Designing a minibinder against the protease Prp

The target is the ribosomal processing cysteine protease Prp from Lactobacillales.

Target sequence: MITGTFTRNNRGRIISIEITGHAGFGEEGEDIICAGISTLAYSVLNSIDSLAGFQPIVEIDEVEGGYLYAEMLEDLPQEKVNISQILLESLLVGFKTVKEEYPDYIKIRTINIEE

Starting binder sequence: MSRSIRRLYFAFDDFARAVRRIARRIRRRRIGRRKAGRAIRLILKLLFFTLANFEILEASNPESRRFIRRFIRRVRRLFRLFRRVRRRARRRRR

Computed backbone of the complex, before any changes:
Amino acid sequence: MITGTFTRNNRGRIISIEITGHAGFGEEGEDIICAGISTLAYSVLNSIDSLAGFQPIVEIDEVEGGYLYAEMLEDLPQEKVNISQILLESLLVGFKTVKEEYPDYIKIRTINIEE
Amino acid sequence: MSRSIRRLYFAFDDFARAVRRIARRIRRRRIGRRKAGRAIRLILKLLFFTLANFEILEASNPESRRFIRRFIRRVRRLFRLFRRVRRRARRRRR
């Protein structure tokens, strides 16, 4: 199972994402759901750099895999926040699209925190 | 930046290989019809999202434009492959 966790602050802004686990689809390392989600996530993170003009703080487990964490920077101009939020919400749409077709392989979590 | 693009390349390469293997299994009827239909729908949606994201990256990244265009061509080839797979699967459902 892949778990995508979208953490939002009290204004509803996505401040971090965490992607953990393995979907088990296409066993033997042929996990199309995992590879597809990773492709979308990295594409979004690159787009934040290119379009919003900042680099999120990224942590991955390069040894075992199955872990990606990305955290947005604080104290950004509103324009950069707006651009990054559109891109992050687009990633969430991608997660929901996968869950629609394969509900047993992906879990979407939303954590709302006070900031 | 190059580290982040390298990770995208590896993730997409894994995805592209998985897509081709599923296409082969469907053509050879080694996946049940219901599973094949779900896989086709998911893959076409993921390819659509991937293509849209890569086109945005290409437009906003002139220094990596040529490299990103190679990914776009690969995504378009996979898209065409899976549209053909879907068409053939529909004809063989009888």

The structures and binding effects described here all come from computation, and none has been measured.

What happens on changing the binder's Ser60 to Thr, where the serine rests against target Leu51? The mutant is predicted to bind worse, so the starting design remains the incumbent, the best so far. Threonine still touches Leu51, but binder Arg21 loses its salt bridge to target Glu30, and binder Phe49 leaves target Val93. The extra methyl group may shift how the binder sits.

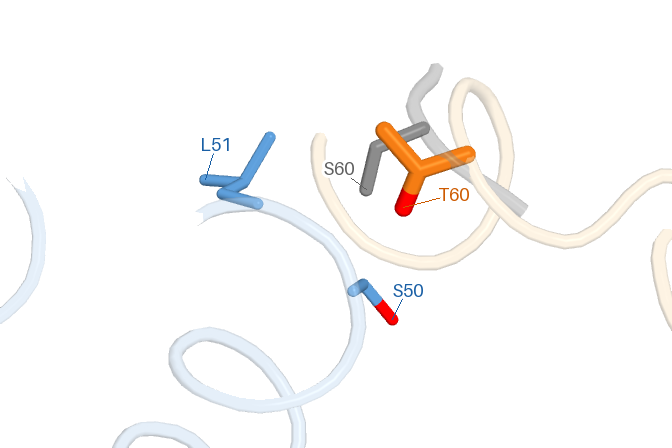
Ser60 to Thr beside target Ser50 and Leu51, with the old side chain gray, the new one orange and target residues blue. In every panel, a dashed line is a polar contact in that particular model; the text counts only contacts that most of the models share.

Binder Arg21 forms a salt bridge with target Glu30, so what comes of changing Arg21 to His? Predicted binding stays about the same, and the incumbent is kept. Histidine touches Glu30 and hydrogen-bonds to it, which suggests that a full charge pair is dispensable here.

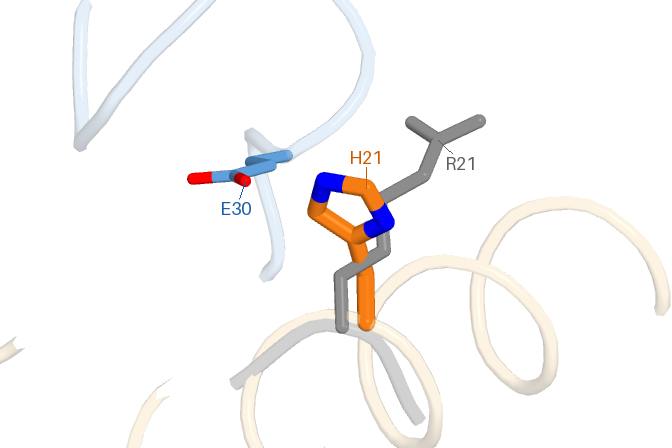
Arg21 to His, shown with target Glu30.

In the binder's second helix, Asn53 lies against target Ser43. How does Asn53 to Tyr fare? It is predicted to stabilize the complex, and this mutant becomes the incumbent. Tyrosine contacts target Leu40 and Val44 as well as Ser43, and hydrogen-bonds to target Ser90. Its ring probably covers nonpolar surface that asparagine cannot reach, while its hydroxyl finds a polar partner. The gain comes even though binder Arg21 parts from target Glu30, and binder Ala11 from target Tyr42.

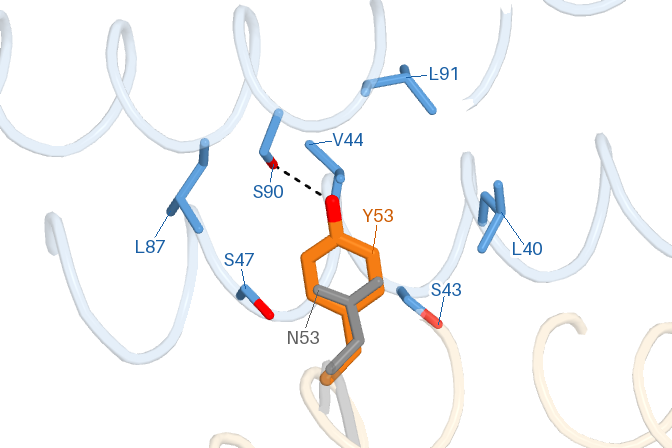
Asn53 to Tyr among target Leu40, Ser43, Val44 and Ser90.

Does it matter if the binder keeps its charge but changes Arg38 to Lys, where arginine leans on target Tyr102? The calculation sees little difference, and arginine stays. Lysine gives up the ring contact and hydrogen-bonds to the backbone of target Glu101, apparently an even trade.

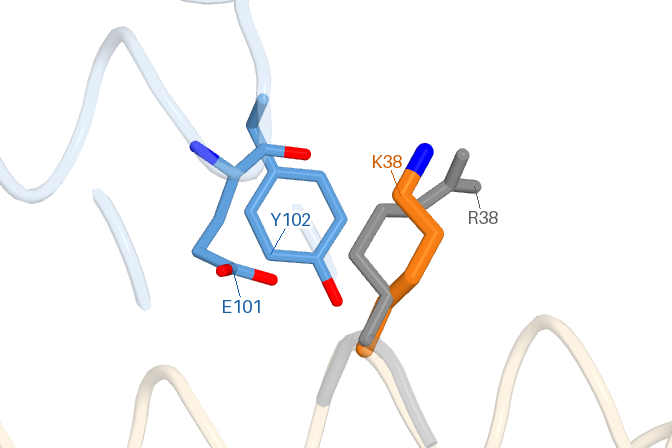
Arg38 to Lys near target Glu101 and Tyr102.

Leu8, in the binder's first helix, nestles among target Thr39, Tyr42 and Ser43. What does Leu8 to Thr do? The modelled interaction gets weaker, and the replacement is dropped. Threonine still meets Tyr42 and Ser43 and adds a hydrogen bond to the Tyr42 backbone, but no longer reaches Thr39. That bond seems not to repay the loss of leucine's larger nonpolar surface.

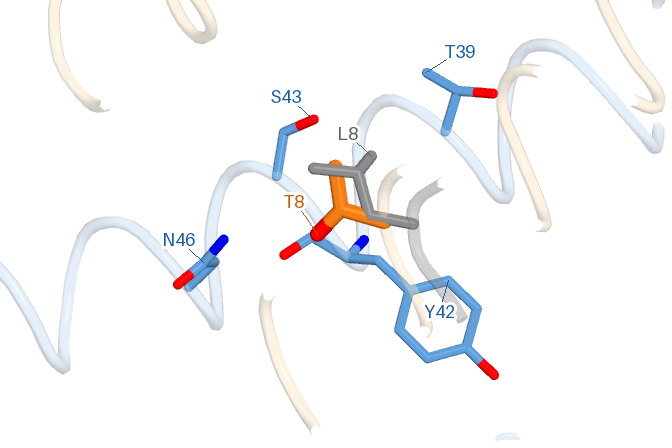
Leu8 to Thr with target Thr39, Tyr42, Ser43 and Asn46.

What about the binder's Ser4 to His, given that serine hydrogen-bonds to target Asn46 through both backbone and side chain? This mutant is predicted to bind about as well as the incumbent and is not adopted. The backbone bond survives, and a new contact with target Val58 may offset the missing side-chain bond.

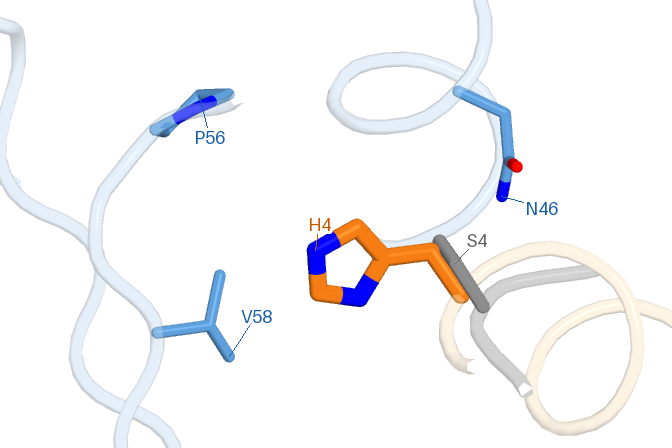
Ser4 to His beside target Asn46, Pro56 and Val58.

Back where the binder meets target Tyr102, how does Arg38 to His compare? The modelled interaction is essentially unchanged, so arginine again remains. Histidine keeps the Tyr102 contact and hydrogen-bonds to target Glu101. Taken with the lysine result, this suggests that several polar side chains serve equally here.

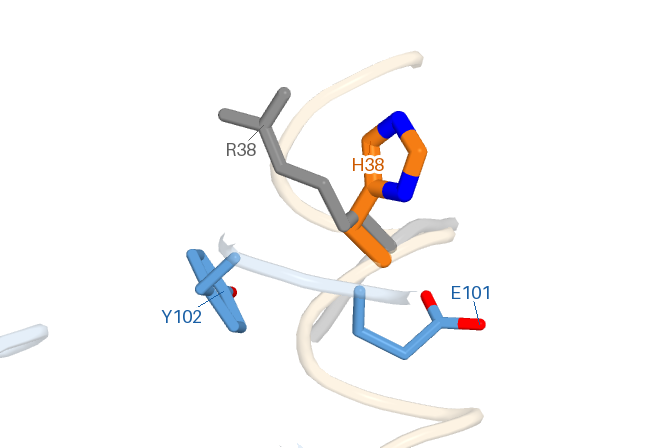
Arg38 to His near target Glu101 and Tyr102.

Binder Phe54 only grazes target Ser43. What follows from changing Phe54 to Thr? The mutant is a far poorer predicted binder and is set aside. Threonine has no lasting contact with the target. Binder Phe12 loses its backbone hydrogen bond to target Thr39, while binder Leu46, Thr50 and Tyr53 pick up contacts. These shifts do not readily explain so large a drop. Phenylalanine may instead brace the binder's own helices.

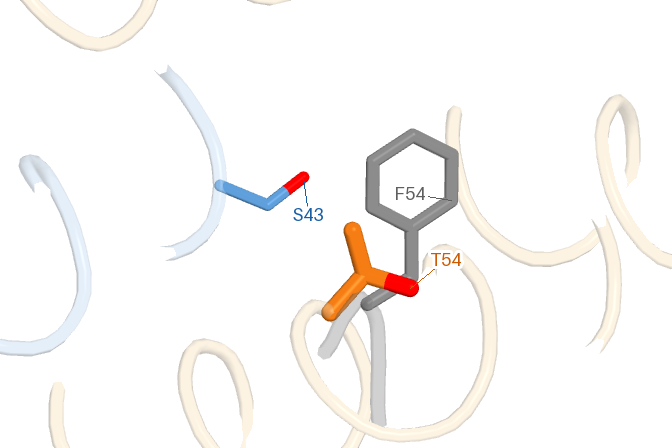
Phe54 to Thr, shown with target Ser43.

What is the effect of removing a methyl group with Ala11 to Gly, where the binder touches target Ser38 and makes a backbone hydrogen bond to target Thr39? It is predicted to destabilize the complex greatly, so alanine stays. Glycine holds neither contact, and neighboring Phe12 also loses its bond to Thr39. Binder Arg7 and Phe49 slip off target Tyr42 and Val93, respectively. Glycine likely both leaves a gap and loosens the helix.

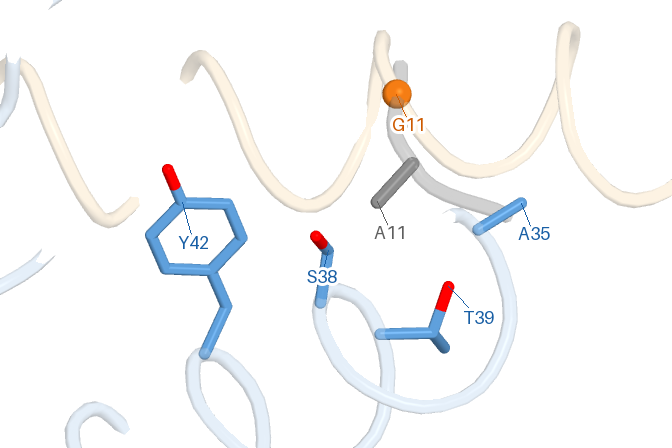
Ala11 to Gly facing target Ala35, Ser38, Thr39 and Tyr42.

Suppose the binder takes Leu46 to Pro, Phe54 to Asn, Ile56 to Tyr and Leu57 to Phe together. The old residues meet target Leu40, Ser43 (faintly), Leu51 and Asn46, in that order, so what results? The calculation strongly disfavors the set, and the incumbent stands. The mutant cannot be placed reliably on the target, leaving its contacts unknown. Proline within a helix is a plausible cause, as is losing Phe54 again, but the effects cannot be separated.

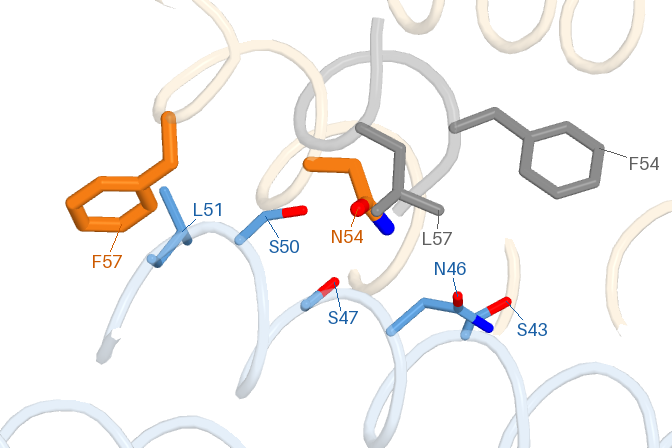
Phe54 to Asn and Leu57 to Phe, overlaid on the incumbent's pose, near target Ser43, Asn46, Ser47 and Ser50.

Binder Ser4 and Leu57 both contact target Asn46, while binder Phe12 and Asn61 hydrogen-bond to target Thr39 and Ser50, respectively. How do Ser4 to Gly, Phe12 to Met, Leu57 to Ile and Asn61 to Leu perform together? The mutant is predicted to bind much worse and is discarded. Glycine and isoleucine still reach Asn46, but methionine and leucine merely brush their partners. Binder Leu8 also leaves Thr39, and binder Tyr53 leaves target Leu40. A looser fit around Thr39 may contribute, though no replacement is tested alone.

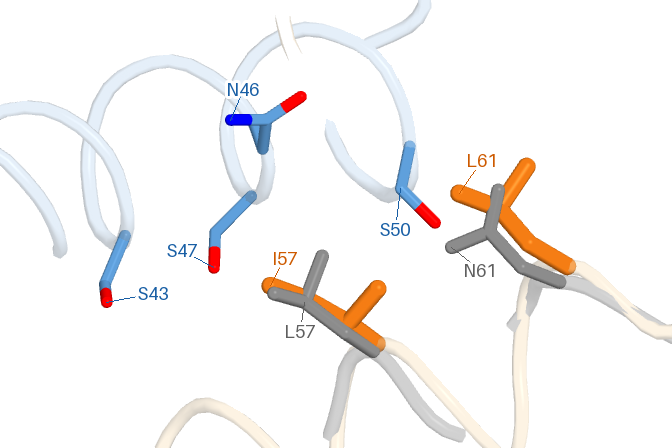
Leu57 to Ile and Asn61 to Leu with target Ser43, Asn46, Ser47 and Ser50.

What if the binder combines Leu8 to Phe and Ala11 to Phe, both in contact with target Thr39, with Arg38 to Met and Ala39 to Gly, both beside target Tyr102? The modelled interaction gets far weaker, and none is kept. No dependable arrangement of the complex emerges. Two large rings may crowd the closely fitting first helix, and glycine may weaken the second, but the cause is unresolved.

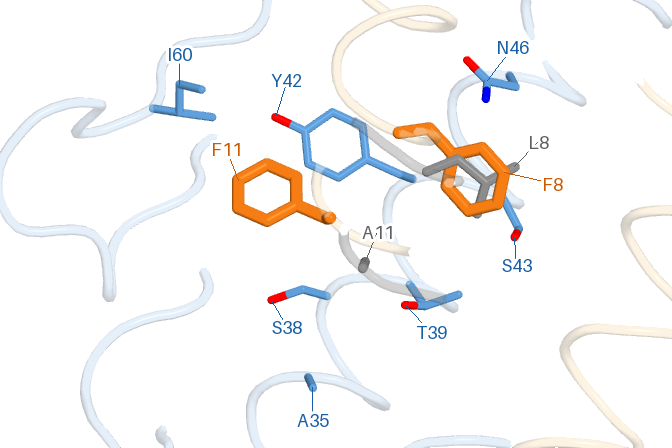
Leu8 to Phe and Ala11 to Phe beside target Ser38, Thr39, Tyr42 and Ser43.

Binder Val19 rests on target Ile32, binder Arg25 skims target Glu28, and binder Ser4 and Leu57 share target Asn46. Where do Ser4 to Lys, Val19 to Phe, Arg25 to Gln and Leu57 to Lys lead? They give a much poorer predicted binder, leaving the incumbent in place. Its position on the target is too uncertain to read contacts from. Two lysines near Asn46 or a bulky ring at Ile32 could each be responsible.

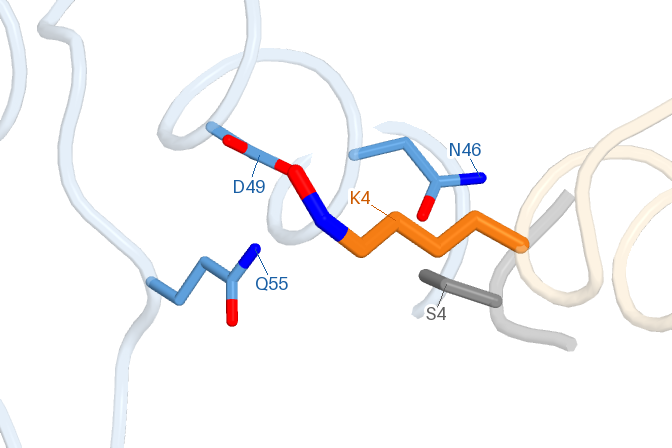
Ser4 to Lys near target Asn46, Asp49 and Gln55.

How does the binder respond to an exchange of isomers, Ile43 to Leu, at a contact with target Ile32? The replacement is disfavored by the calculation and is not retained. Leucine still touches Ile32, but binder Phe15 and Val19 no longer do, and binder Phe49 leaves target Val93. Moving the side chain's branch point appears to disturb the nonpolar cluster around Ile32.

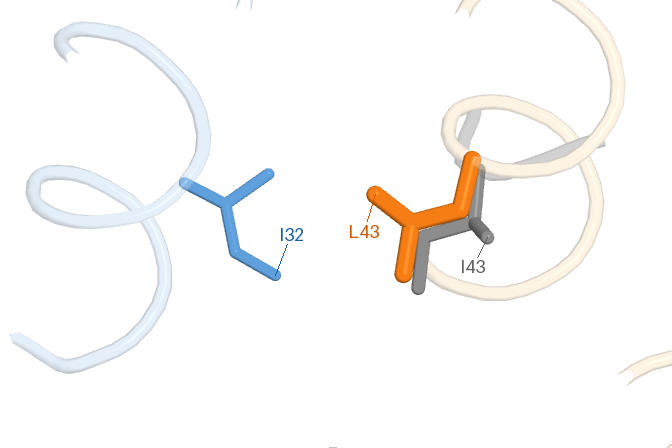
Ile43 to Leu, shown with target Ile32.

Binder Arg7 lies across target Tyr42 and Ile60 and forms a salt bridge with target Glu62. What does Arg7 to Tyr bring? Predicted binding hardly moves, and the incumbent carries on. Tyrosine lies against the same residues and hydrogen-bonds to Glu62, so a neutral ring seems an adequate substitute.

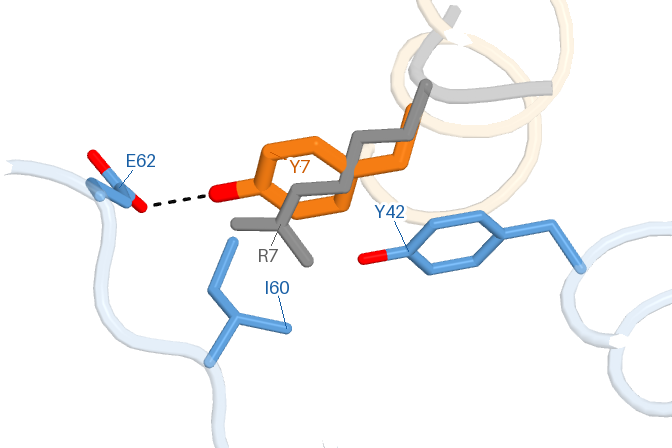
Arg7 to Tyr with target Tyr42, Ile60 and Glu62.

What happens with the binder's Ser4 to Asn, Ile40 to Val, Tyr53 to Leu and Arg88 to Glu? Of the old residues, only Ser4, at target Asn46, and Tyr53, at target Leu40, Ser43, Val44 and Ser90, make lasting contacts. The combination is predicted to destabilize the complex and is dropped. Asn4 keeps the backbone bond, but Leu53 touches only Ser43, and binder Phe49 loses target Leu40 and Gly94. Removing tyrosine is the likeliest cause, given its earlier effect alone, though the other replacements may contribute.

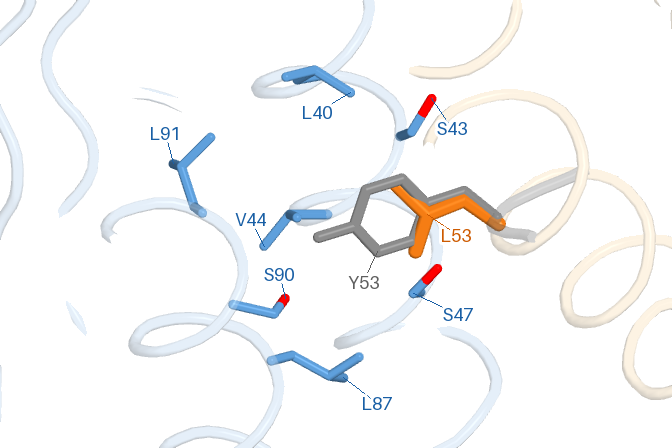
Tyr53 to Leu among target Leu40, Ser43, Val44 and Ser90.

And what of reversing a binder charge with Arg7 to Glu, where arginine pairs with target Glu62 and covers target Tyr42 and Ile60? The calculation has no clear preference, and arginine is retained. Glutamate sits near the like charge of Glu62 yet still covers Tyr42 and Ile60. As with tyrosine, that packing seems to count for more than the salt bridge.

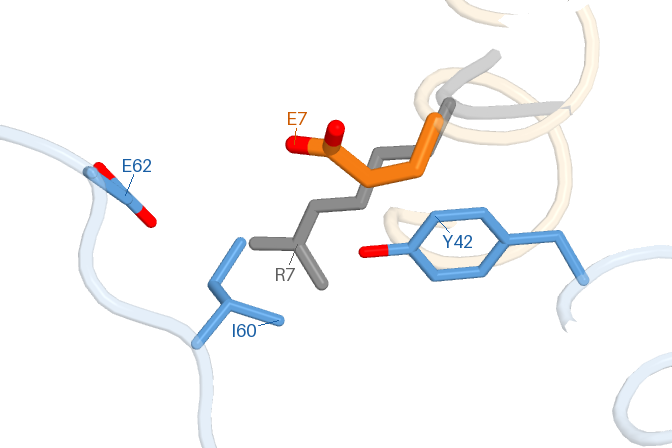
Arg7 to Glu with target Tyr42, Ile60 and Glu62.

Consider the binder's Ile22 to Met, Arg25 to Lys, Leu42 to Phe and Asn61 to Gln. On the target, Ile22 touches Ile32, Arg25 grazes Glu28, Leu42 meets Val98, Glu101 and Tyr102, and Asn61 bonds to Ser50. What is the net effect? Predicted binding is about level, and none is carried forward. Phenylalanine extends to target Ile32 and Ile33, while lysine and glutamine stay by their partners. Methionine loses contact, however, and binder Tyr53 leaves target Leu40, so gains and losses may cancel.

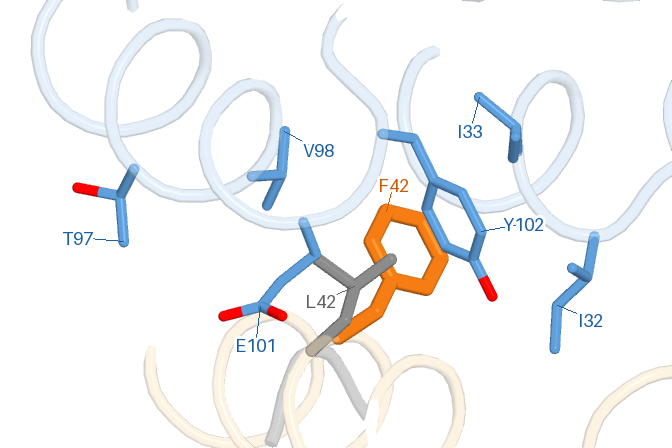
Leu42 to Phe amid target Ile32, Ile33, Val98, Glu101 and Tyr102.

Now take the binder's Arg7 to Leu, Ile22 to Arg, Thr50 to Met and Ile56 to Leu. On the target, Arg7 meets Tyr42, Ile60 and Glu62, Ile22 touches Ile32, Thr50 skims Thr39 and Leu40, and Ile56 rests on Leu51. How does this mutant compare? It is predicted to bind better and becomes the incumbent. Met50 settles against target Gly36, Thr39 and Leu40, although binder Leu46 leaves Leu40. Arg22 keeps Ile32 and adds a salt bridge to target Glu28, while Leu7 and Leu56 preserve the earlier packing. Binder Ser60 also gains a hydrogen bond to target Ser50. Methionine's reach and the new charge pair are plausible contributors, but neither is isolated.

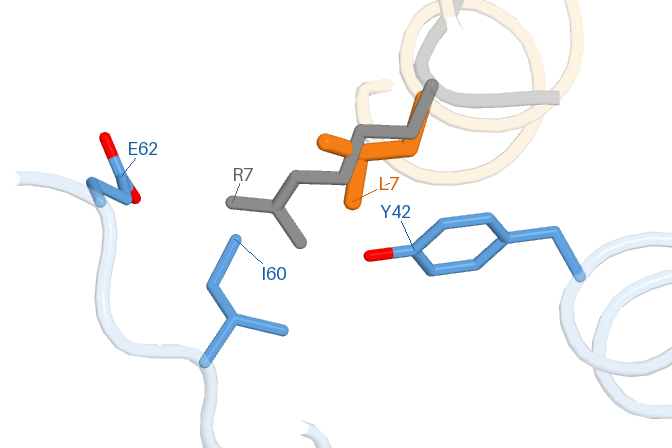
Arg7 to Leu with target Tyr42, Ile60 and Glu62.

This mutant is the best design overall and a far better predicted binder than the start. It carries Asn53 to Tyr together with Arg7 to Leu, Ile22 to Arg, Thr50 to Met and Ile56 to Leu.

Final binder sequence: MSRSIRLLYFAFDDFARAVRRRARRIRRRRIGRRKAGRAIRLILKLLFFMLAYFELLEASNPESRRFIRRFIRRVRRLFRLFRRVRRRARRRRR

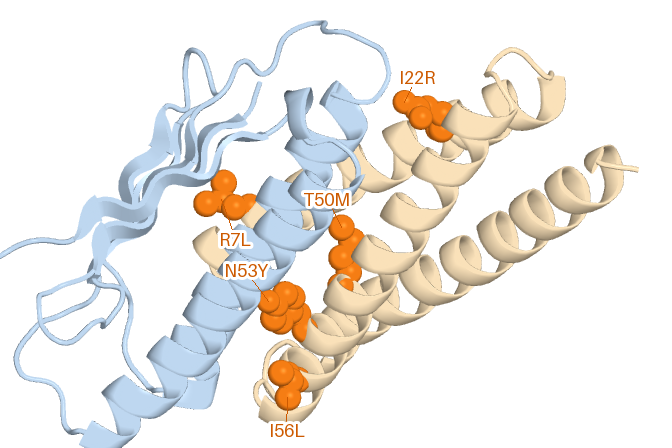
The final complex, with the target pale blue, the binder pale orange and side chains that differ from the start as orange spheres.

The predictions favor a binder that lays two helices closely along the target's stretch from Ile32 to Leu51. On the first, Leu8, a small Ala11 and Phe12 surround target Thr39, and the backbone at position 4 bonds to target Asn46. Binder Phe15 and Val19 gather around target Ile32 with Ile43, which is preferred to leucine. On the second helix, the clearest preference is for tyrosine at 53, offering a ring to target Leu40 and Val44 and a hydroxyl to target Ser90. Nonpolar side chains at binder positions 42, 49, 50, 56 and 57 extend that surface, although the support for Met50 comes only from a combination.

The edges are more permissive in these models. Binder position 7 accepts either charge or none while it covers target Tyr42 and Ile60, and positions 21 and 38 tolerate other polar residues. The calculations argue against glycine at 11, threonine at 8 or 60, and giving up Phe54, however little target it touches. Proline within a helix and large rings at 8 and 11 are also best avoided, though that evidence comes from mutants with several replacements.